Designing an antibody Fv against a lipoyl-binding domain

How can one binder suit a surface where acids, arginines and hydrophobic side chains lie close together? Covering the hydrophobic groups is useful only if nearby charges keep access to water or find partners. The target here is a lipoyl-binding domain-containing protein from the Terrabacteria group.

Target sequence: MLYEVTMPKLGMTMEEGEIVEWHVQEGDYVREGDLVLTILTEKATVEIESPMSGRVVEIRVEAGEVVPIGEVVAVVDLDAPPPE

Starting Fv: VH: DVQLQESGPSLVKPSQTLSLTCSVTGDPKSGVFWSWIRKFPGNRLEYMGYVSYSESTRYNPSLKSRISITRDTSKNQYYLDLNSVTTEDTATYYCANSSFDYWGQGTLVTVSA VL: DIVLTQSPATLSVTPGNSVSLSCRASQSVSDNLHWYQQKSHESPRLLIKYTTYRMSGIPSRFSGSGSGTDFTLSINSVETEDFGMYFCQQYGLRLSTFGGGTKLEIK

In silico complex, binder last:
Amino acid sequence: MLYEVTMPKLGMTMEEGEIVEWHVQEGDYVREGDLVLTILTEKATVEIESPMSGRVVEIRVEAGEVVPIGEVVAVVDLDAPPPE
Amino acid sequence: DVQLQESGPSLVKPSQTLSLTCSVTGDPKSGVFWSWIRKFPGNRLEYMGYVSYSESTRYNPSLKSRISITRDTSKNQYYLDLNSVTTEDTATYYCANSSFDYWGQGTLVTVSA
Amino acid sequence: DIVLTQSPATLSVTPGNSVSLSCRASQSVSDNLHWYQQKSHESPRLLIKYTTYRMSGIPSRFSGSGSGTDFTLSINSVETEDFGMYFCQQYGLRLSTFGGGTKLEIK
Repeated sequence: MLYEVTMPKLGMTMEEGEIVEWHVQEGDYVREGDLVLTILTEKATVEIESPMSGRVVEIRVEAGEVVPIGEVVAVVDLDAPPPE
Repeated sequence: DVQLQESGPSLVKPSQTLSLTCSVTGDPKSGVFWSWIRKFPGNRLEYMGYVSYSESTRYNPSLKSRISITRDTSKNQYYLDLNSVTTEDTATYYCANSSFDYWGQGTLVTVSA
Repeated sequence: DIVLTQSPATLSVTPGNSVSLSCRASQSVSDNLHWYQQKSHESPRLLIKYTTYRMSGIPSRFSGSGSGTDFTLSINSVETEDFGMYFCQQYGLRLSTFGGGTKLEIK
């Protein structure tokens, strides 16, 4: 099962966000609660944690880019086994 | 369980559009992407691209200007369109799910004048 | 693109003997390497995902090893049903690519 990570809507007026930093790279295994990315909204810098465990198989947007809410920024394979 | 079946023409003329359908039966789990893969004469496999459950797409750069992968609103059919074909597009075409544990049986498409 | 080079192109074996199939990547793919079997007139069948994880229903005589750029599919005590093509695939770093395949045939 692949899960699409999207730019979240964190406020009623938010239309977009900037990717400030990725804390993971393609191929990394993340666990629930791991820090994945930091975004900048018009009001704040926000740290985004992974809601579930899986392997990051795609990062589609680079740090420094501004994307609309709902845009797919990464893909995680939830069925990937943890690395040994 | 889940079954995939490719359908479409077996012969297409150069410069035309190759159009194939992947029909899915059974109960596909949510979070599935649908991929197209082709196998050339000589056993070379090429990943062509996918369409996601949110209709996001990613295409092989070598095909990017010619390829379109779309889906039916019912979520039971997925389509490949490949424009401006040449004889080098002759291959067996497969659809598969995102974990690649379900594949269609494949359909041979020959591009010939 | 990440190029996967499989060797040998053809491997002849007497049933009961063991074999190893090689897949080498042009750059590191970590453990994001998967193995398929394809018999004549059939679709590819996923054997092993993420280098070592055997799929449900795949016999235990199949195993995978390696990391980075050098990967091996091992078949312990080959059976007559094992003859066919074997492909490696990378997925999870760039758009997926496949190796050129190894034909496993009866000696």

All structures and binding outcomes below are computational estimates, and none has been measured. HC and LC mark the binder's heavy and light chains, numbered sequentially; residues without a chain label belong to the target. Each step is compared with the working design, the best so far.

1. What follows from HC Y to K at position 50, HC Y to I at 53 and LC Y to I at 50? Prediction: The variant falls far behind, with no reliable pose. The tyrosines hydrogen-bond to E58, the E4 backbone and D77, respectively. Isoleucine's side chain cannot do this, but no single loss can be blamed.

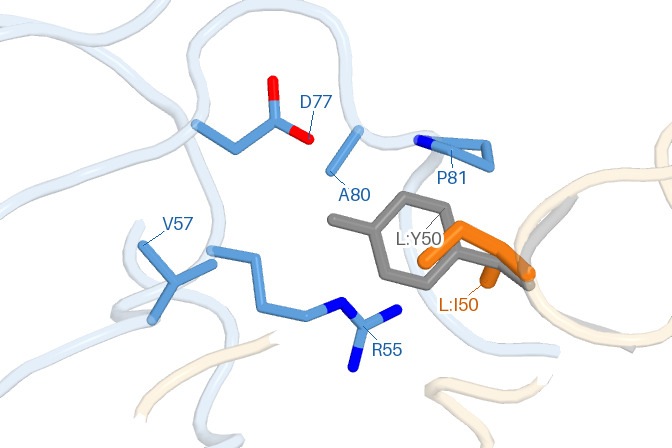
LC Y to I at 50, overlaid on the earlier pose near R55, D77 and P81, with the old side chain gray, the new orange and target residues blue. These views use one predicted model apiece and draw its polar contacts as dashes; the text follows the consensus of the predictions, so the two can differ.

2. How do HC Y to R at position 53, HC S to A at 56 and LC G to I at 92 fare? Prediction: Binding is modelled as much worse, and placement is uncertain. Alanine removes the hydroxyl that bonds to R60, while isoleucine may crowd the space near E26 and V57.

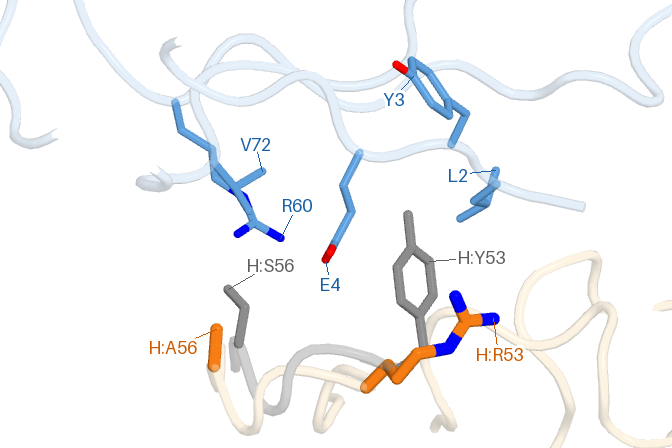
HC Y to R at 53 and S to A at 56, near E4 and R60.

3. What about HC F to W at position 33, HC R to N at 58 and LC L to K at 93? Prediction: The design scores far below the start, without a dependable pose. Tryptophan may fit poorly where HC F33 rests on L2, E4 and V75, and neutral asparagine cannot keep the salt bridge to E58.

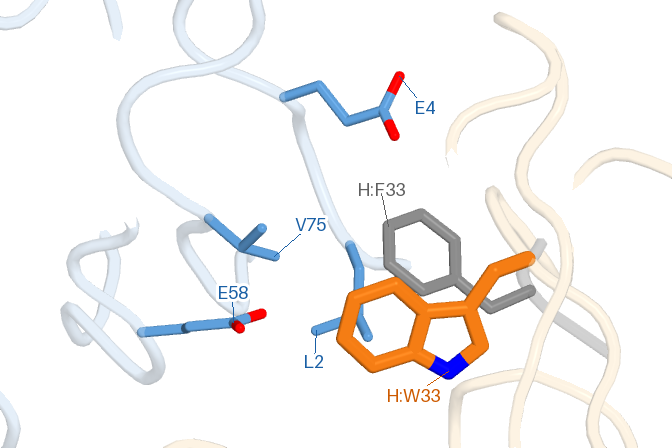
HC F to W at 33, near L2, E4 and V75.

4. What comes of HC V to D at position 32, S to L at 56 and S to T at 99? Prediction: The variant comes out ahead and becomes the working design. HC L56 trades a hydrogen bond to R60 for packing against R60 and V72, and HC T99 reaches L2. HC D32 only grazes M1. Added nonpolar contact may outweigh the loss of HC G31's backbone bond to L2.

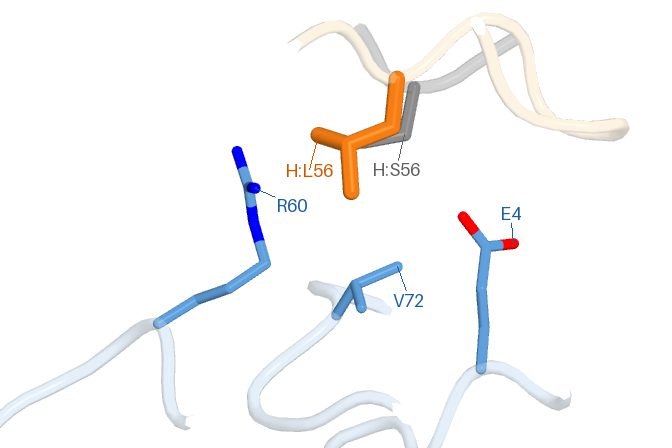
HC S to L at 56, near R60 and V72.

5. How does the complex respond to LC N to R at position 32 and T to A at 51? Prediction: The pair is expected to stabilize it, and both are kept. LC R32 rests against G27 instead of bonding to its backbone, while position 51 stays out of contact. The benefit may be indirect: LC K49 gains a hydrogen bond to the D79 backbone, and LC L93 meets L2.

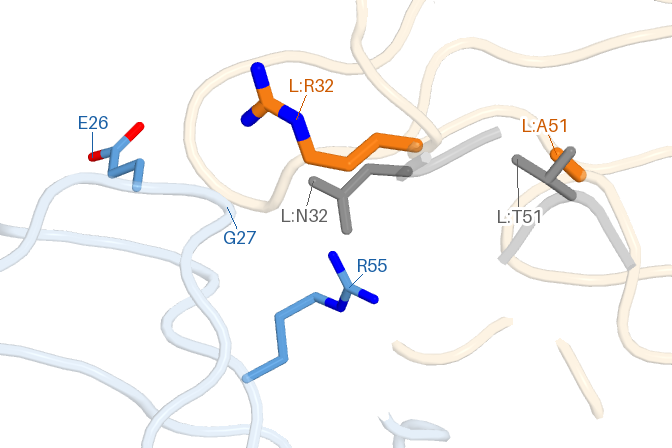
LC N to R at 32 and T to A at 51, with E26, G27 and R55.

6. What happens with HC F to S at position 33 and LC D to S at 31? Prediction: The variant drops far behind and has no trustworthy pose. Small, neutral serines can replace neither the ring covering L2 and V75 nor the salt bridge to R55. Either loss could matter.

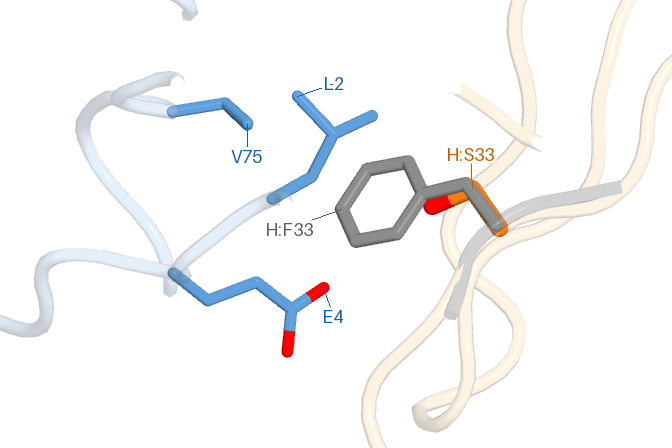
HC F to S at 33, overlaid on the earlier pose near L2, E4 and V75.

7. Where do HC G to N at position 31, Y to A at 53 and S to G at 98 lead, together with LC R to F at 32? Prediction: This design is expected to bind better, so all four carry forward. LC F32 extends its packing from G27 to R55 and V57, plausibly suiting them better than a positive charge. HC N31 and HC D32 contact M1, and the latter bonds to the L2 backbone. HC G98 still just brushes L2. HC A53 gives up tyrosine's bond to E4, but the HC S54 backbone gains one. The design also tolerates losing HC Y50's bonds to E58 and R60.

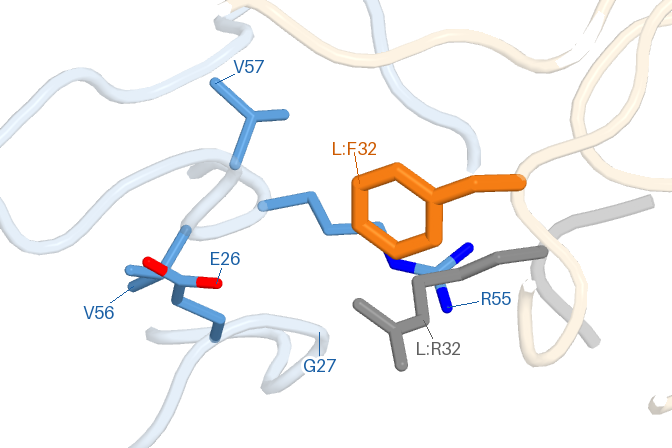
LC R to F at 32, near G27, R55 and V57.

8. What results from HC S to E at position 52 and R to L at 58, plus LC F to S at 32 and Y to M at 50? Prediction: The complex is strongly destabilized in the model, its pose unresolved. Glutamate replaces a hydrogen-bond donor to E4 with a potentially repelling charge, leucine cannot pair with E58, and both rings against R55 disappear.

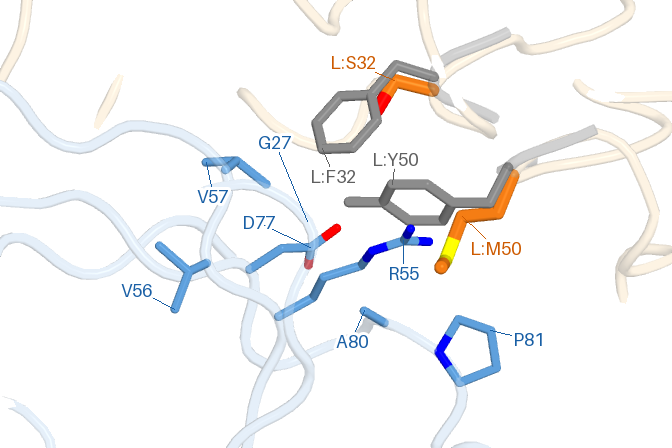
LC Y to M at 50 and F to S at 32, overlaid on the earlier pose near R55, V57 and D77.

9. How do HC Y to A at position 50 and S to K at 54 compare? Prediction: They score far below the working design. HC K54 keeps the backbone bond to E4 and packs against E4, T6 and V72, but loses serine's side-chain bond without forming a salt bridge. HC A50 gives up only faint contacts. These changes do not clearly explain so large a drop.

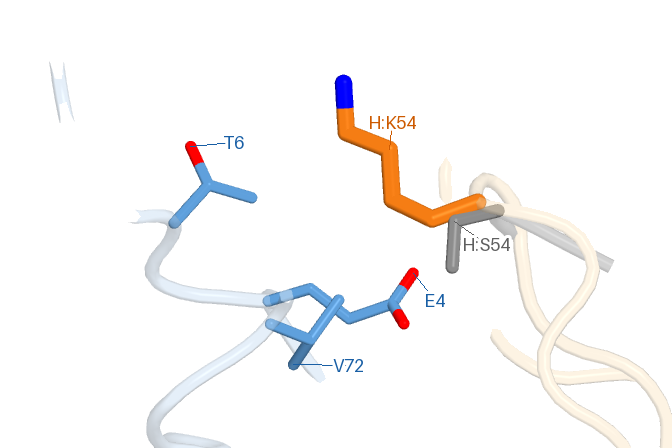
HC S to K at 54, near E4, T6 and V72.

10. What follows from LC D to G at position 31, F to L at 32, Y to S at 50 and Y to R at 53? Prediction: Much worse binding is expected, with no clear pose. The salt bridge and aromatic packing around R55 go together, as does the ring on P81, so their contributions cannot be separated.

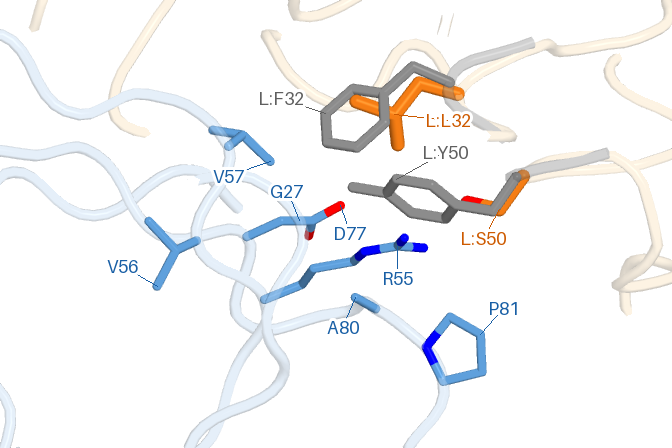
LC F to L at 32 and Y to S at 50, overlaid on the earlier pose near R55, V57 and D77.

11. What about LC S to G at position 30, M to E at 55 and G to S at 92? Prediction: The variant comes out ahead and is adopted. None of these positions steadily touches the target, before or after. LC Y91 gains packing on V57, while HC T99 leaves M1 and LC Y50 leaves P81. A shift in loop shape is possible, but the contacts leave the gain unexplained.

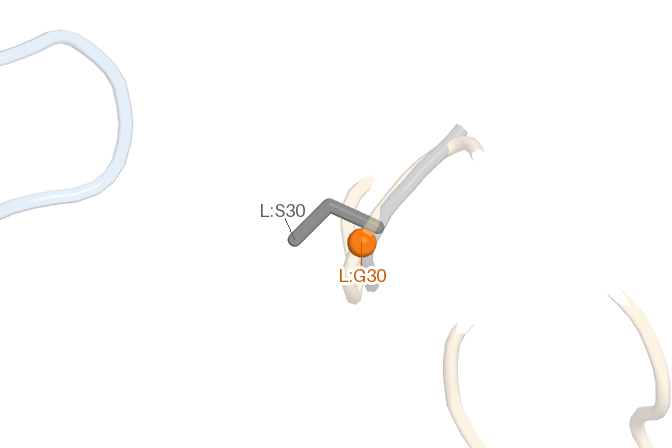
LC S to G at 30, with no target residue close enough to draw.

12. What happens with HC L to I at position 56, LC Y to L at 50 and LC Y to D at 53? Prediction: The design scores far lower and cannot be placed reliably. Leucine cannot hydrogen-bond to D77, and aspartate puts charge where a ring meets P81. Isoleucine's different branching may also alter the fit on V72.

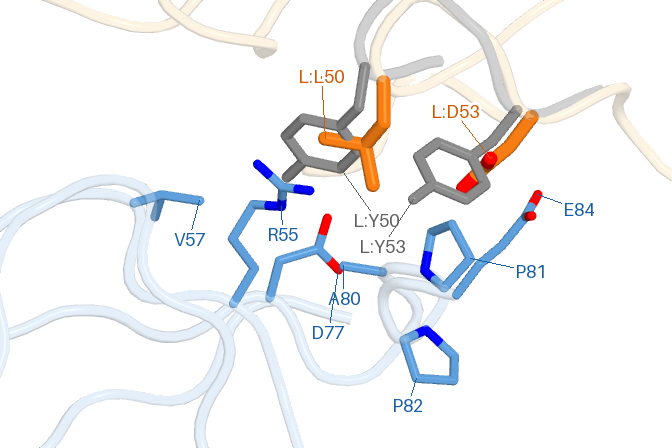
LC Y to L at 50 and Y to D at 53, overlaid on the earlier pose near R55, D77 and P81.

13. How do HC N to G at position 31, D to V at 32 and R to Y at 58 fare alongside LC F to N at 32? Prediction: They come out far behind. HC V32 loses the M1 packing and L2 backbone bond, HC G31 and HC Y58 make no steady contact, and LC N32 merely skims G27 and R55. HC Y50 regains its bonds to E58 and R60, apparently too little to offset these losses and the missing E58 salt bridge.

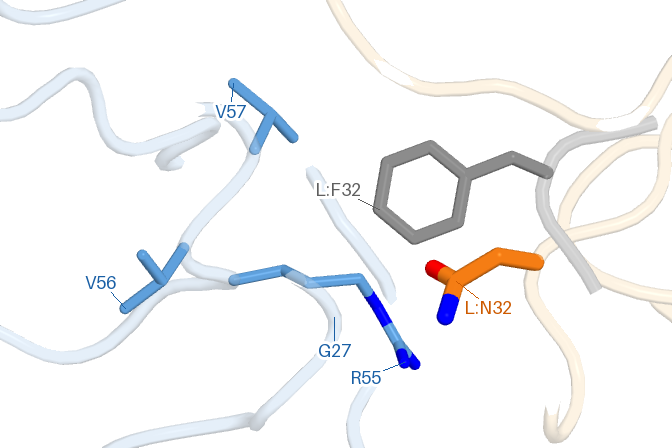
LC F to N at 32, near G27, R55 and V57.

14. What comes of HC F to R at position 33 and L to F at 56? Prediction: The variant is modelled to bind far worse. HC R33 keeps L2 and forms a salt bridge with E58, but leaves E4 and V75 and approaches the like-charged R60. HC F56 packs on R60 instead of V72, and LC L93 loses L2, V57 and E58. The new ion pair seems a poor exchange for this packing.

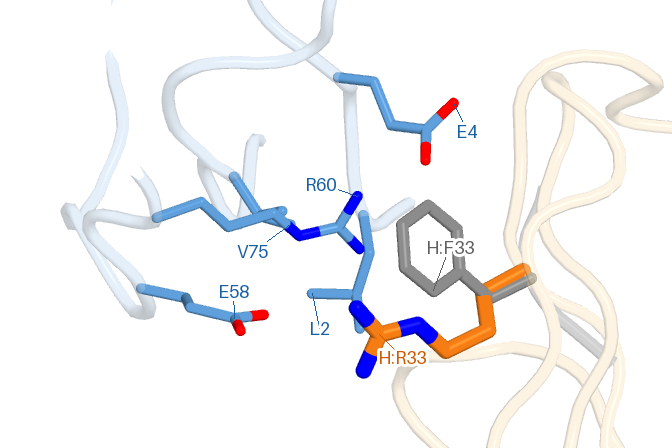
HC F to R at 33, near L2, E58, R60 and V75.

15. What results from HC Y to I at position 50, S to L at 52, S to G at 54 and L to D at 56? Prediction: The mutations greatly destabilize the modelled complex. HC D56 pairs with R60 but abandons V72, and HC I50 makes no steady contact. Both serines' bonds to E4 vanish, and HC D32 releases M1 and L2. Again, a new salt bridge appears insufficient.

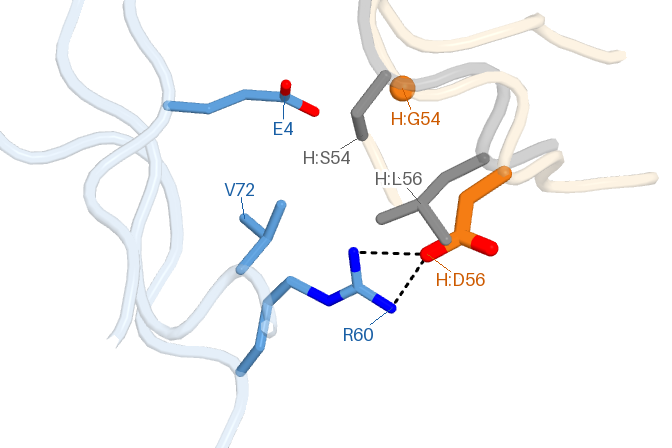
HC L to D at 56 and S to G at 54, near E4, R60 and V72.

The best design comes from step 11 and includes the surviving mutations of steps 4, 5 and 7. It is predicted to bind far better than the start, with a confidently modelled interface.

Final Fv: VH: DVQLQESGPSLVKPSQTLSLTCSVTGDPKSNDFWSWIRKFPGNRLEYMGYVSASELTRYNPSLKSRISITRDTSKNQYYLDLNSVTTEDTATYYCANGTFDYWGQGTLVTVSA VL: DIVLTQSPATLSVTPGNSVSLSCRASQSVGDFLHWYQQKSHESPRLLIKYATYRESGIPSRFSGSGSGTDFTLSINSVETEDFGMYFCQQYSLRLSTFGGGTKLEIK

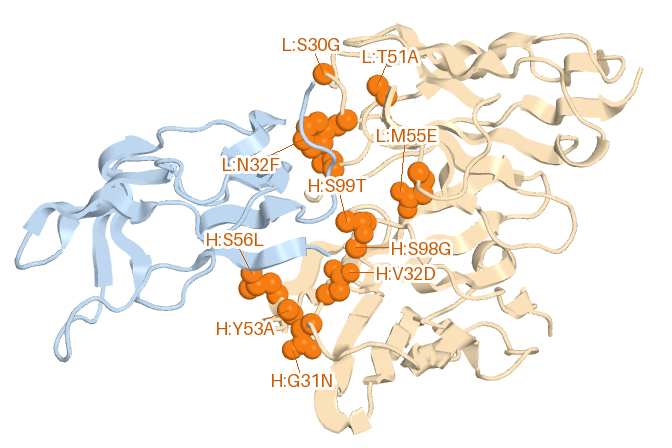
The final complex, with the target pale blue, the binder pale orange and side chains differing from the start as orange spheres.

What does this target want? Since mutations come in groups, each preference is an inference. The predictions favor hydrophobic packing from HC F33 and LC L93 on L2 and V75, HC L56 on V72, and LC F32 and LC Y91 on V57. They favor tyrosine at LC 50, packing on R55 and bonding to D77, and a ring at LC 53 against P81.

Around this packing, they favor small hydroxyl side chains at HC 52 and 54 for E4, and HC D32 beside M1 and the L2 backbone. Acidic LC D31 complements R55, while basic HC R58 and LC R94 complement E58, the latter also reaching E26. The predictions argue against removing these partners, replacing HC F33 or LC Y50, or giving up packing and hydrogen bonds to gain one salt bridge.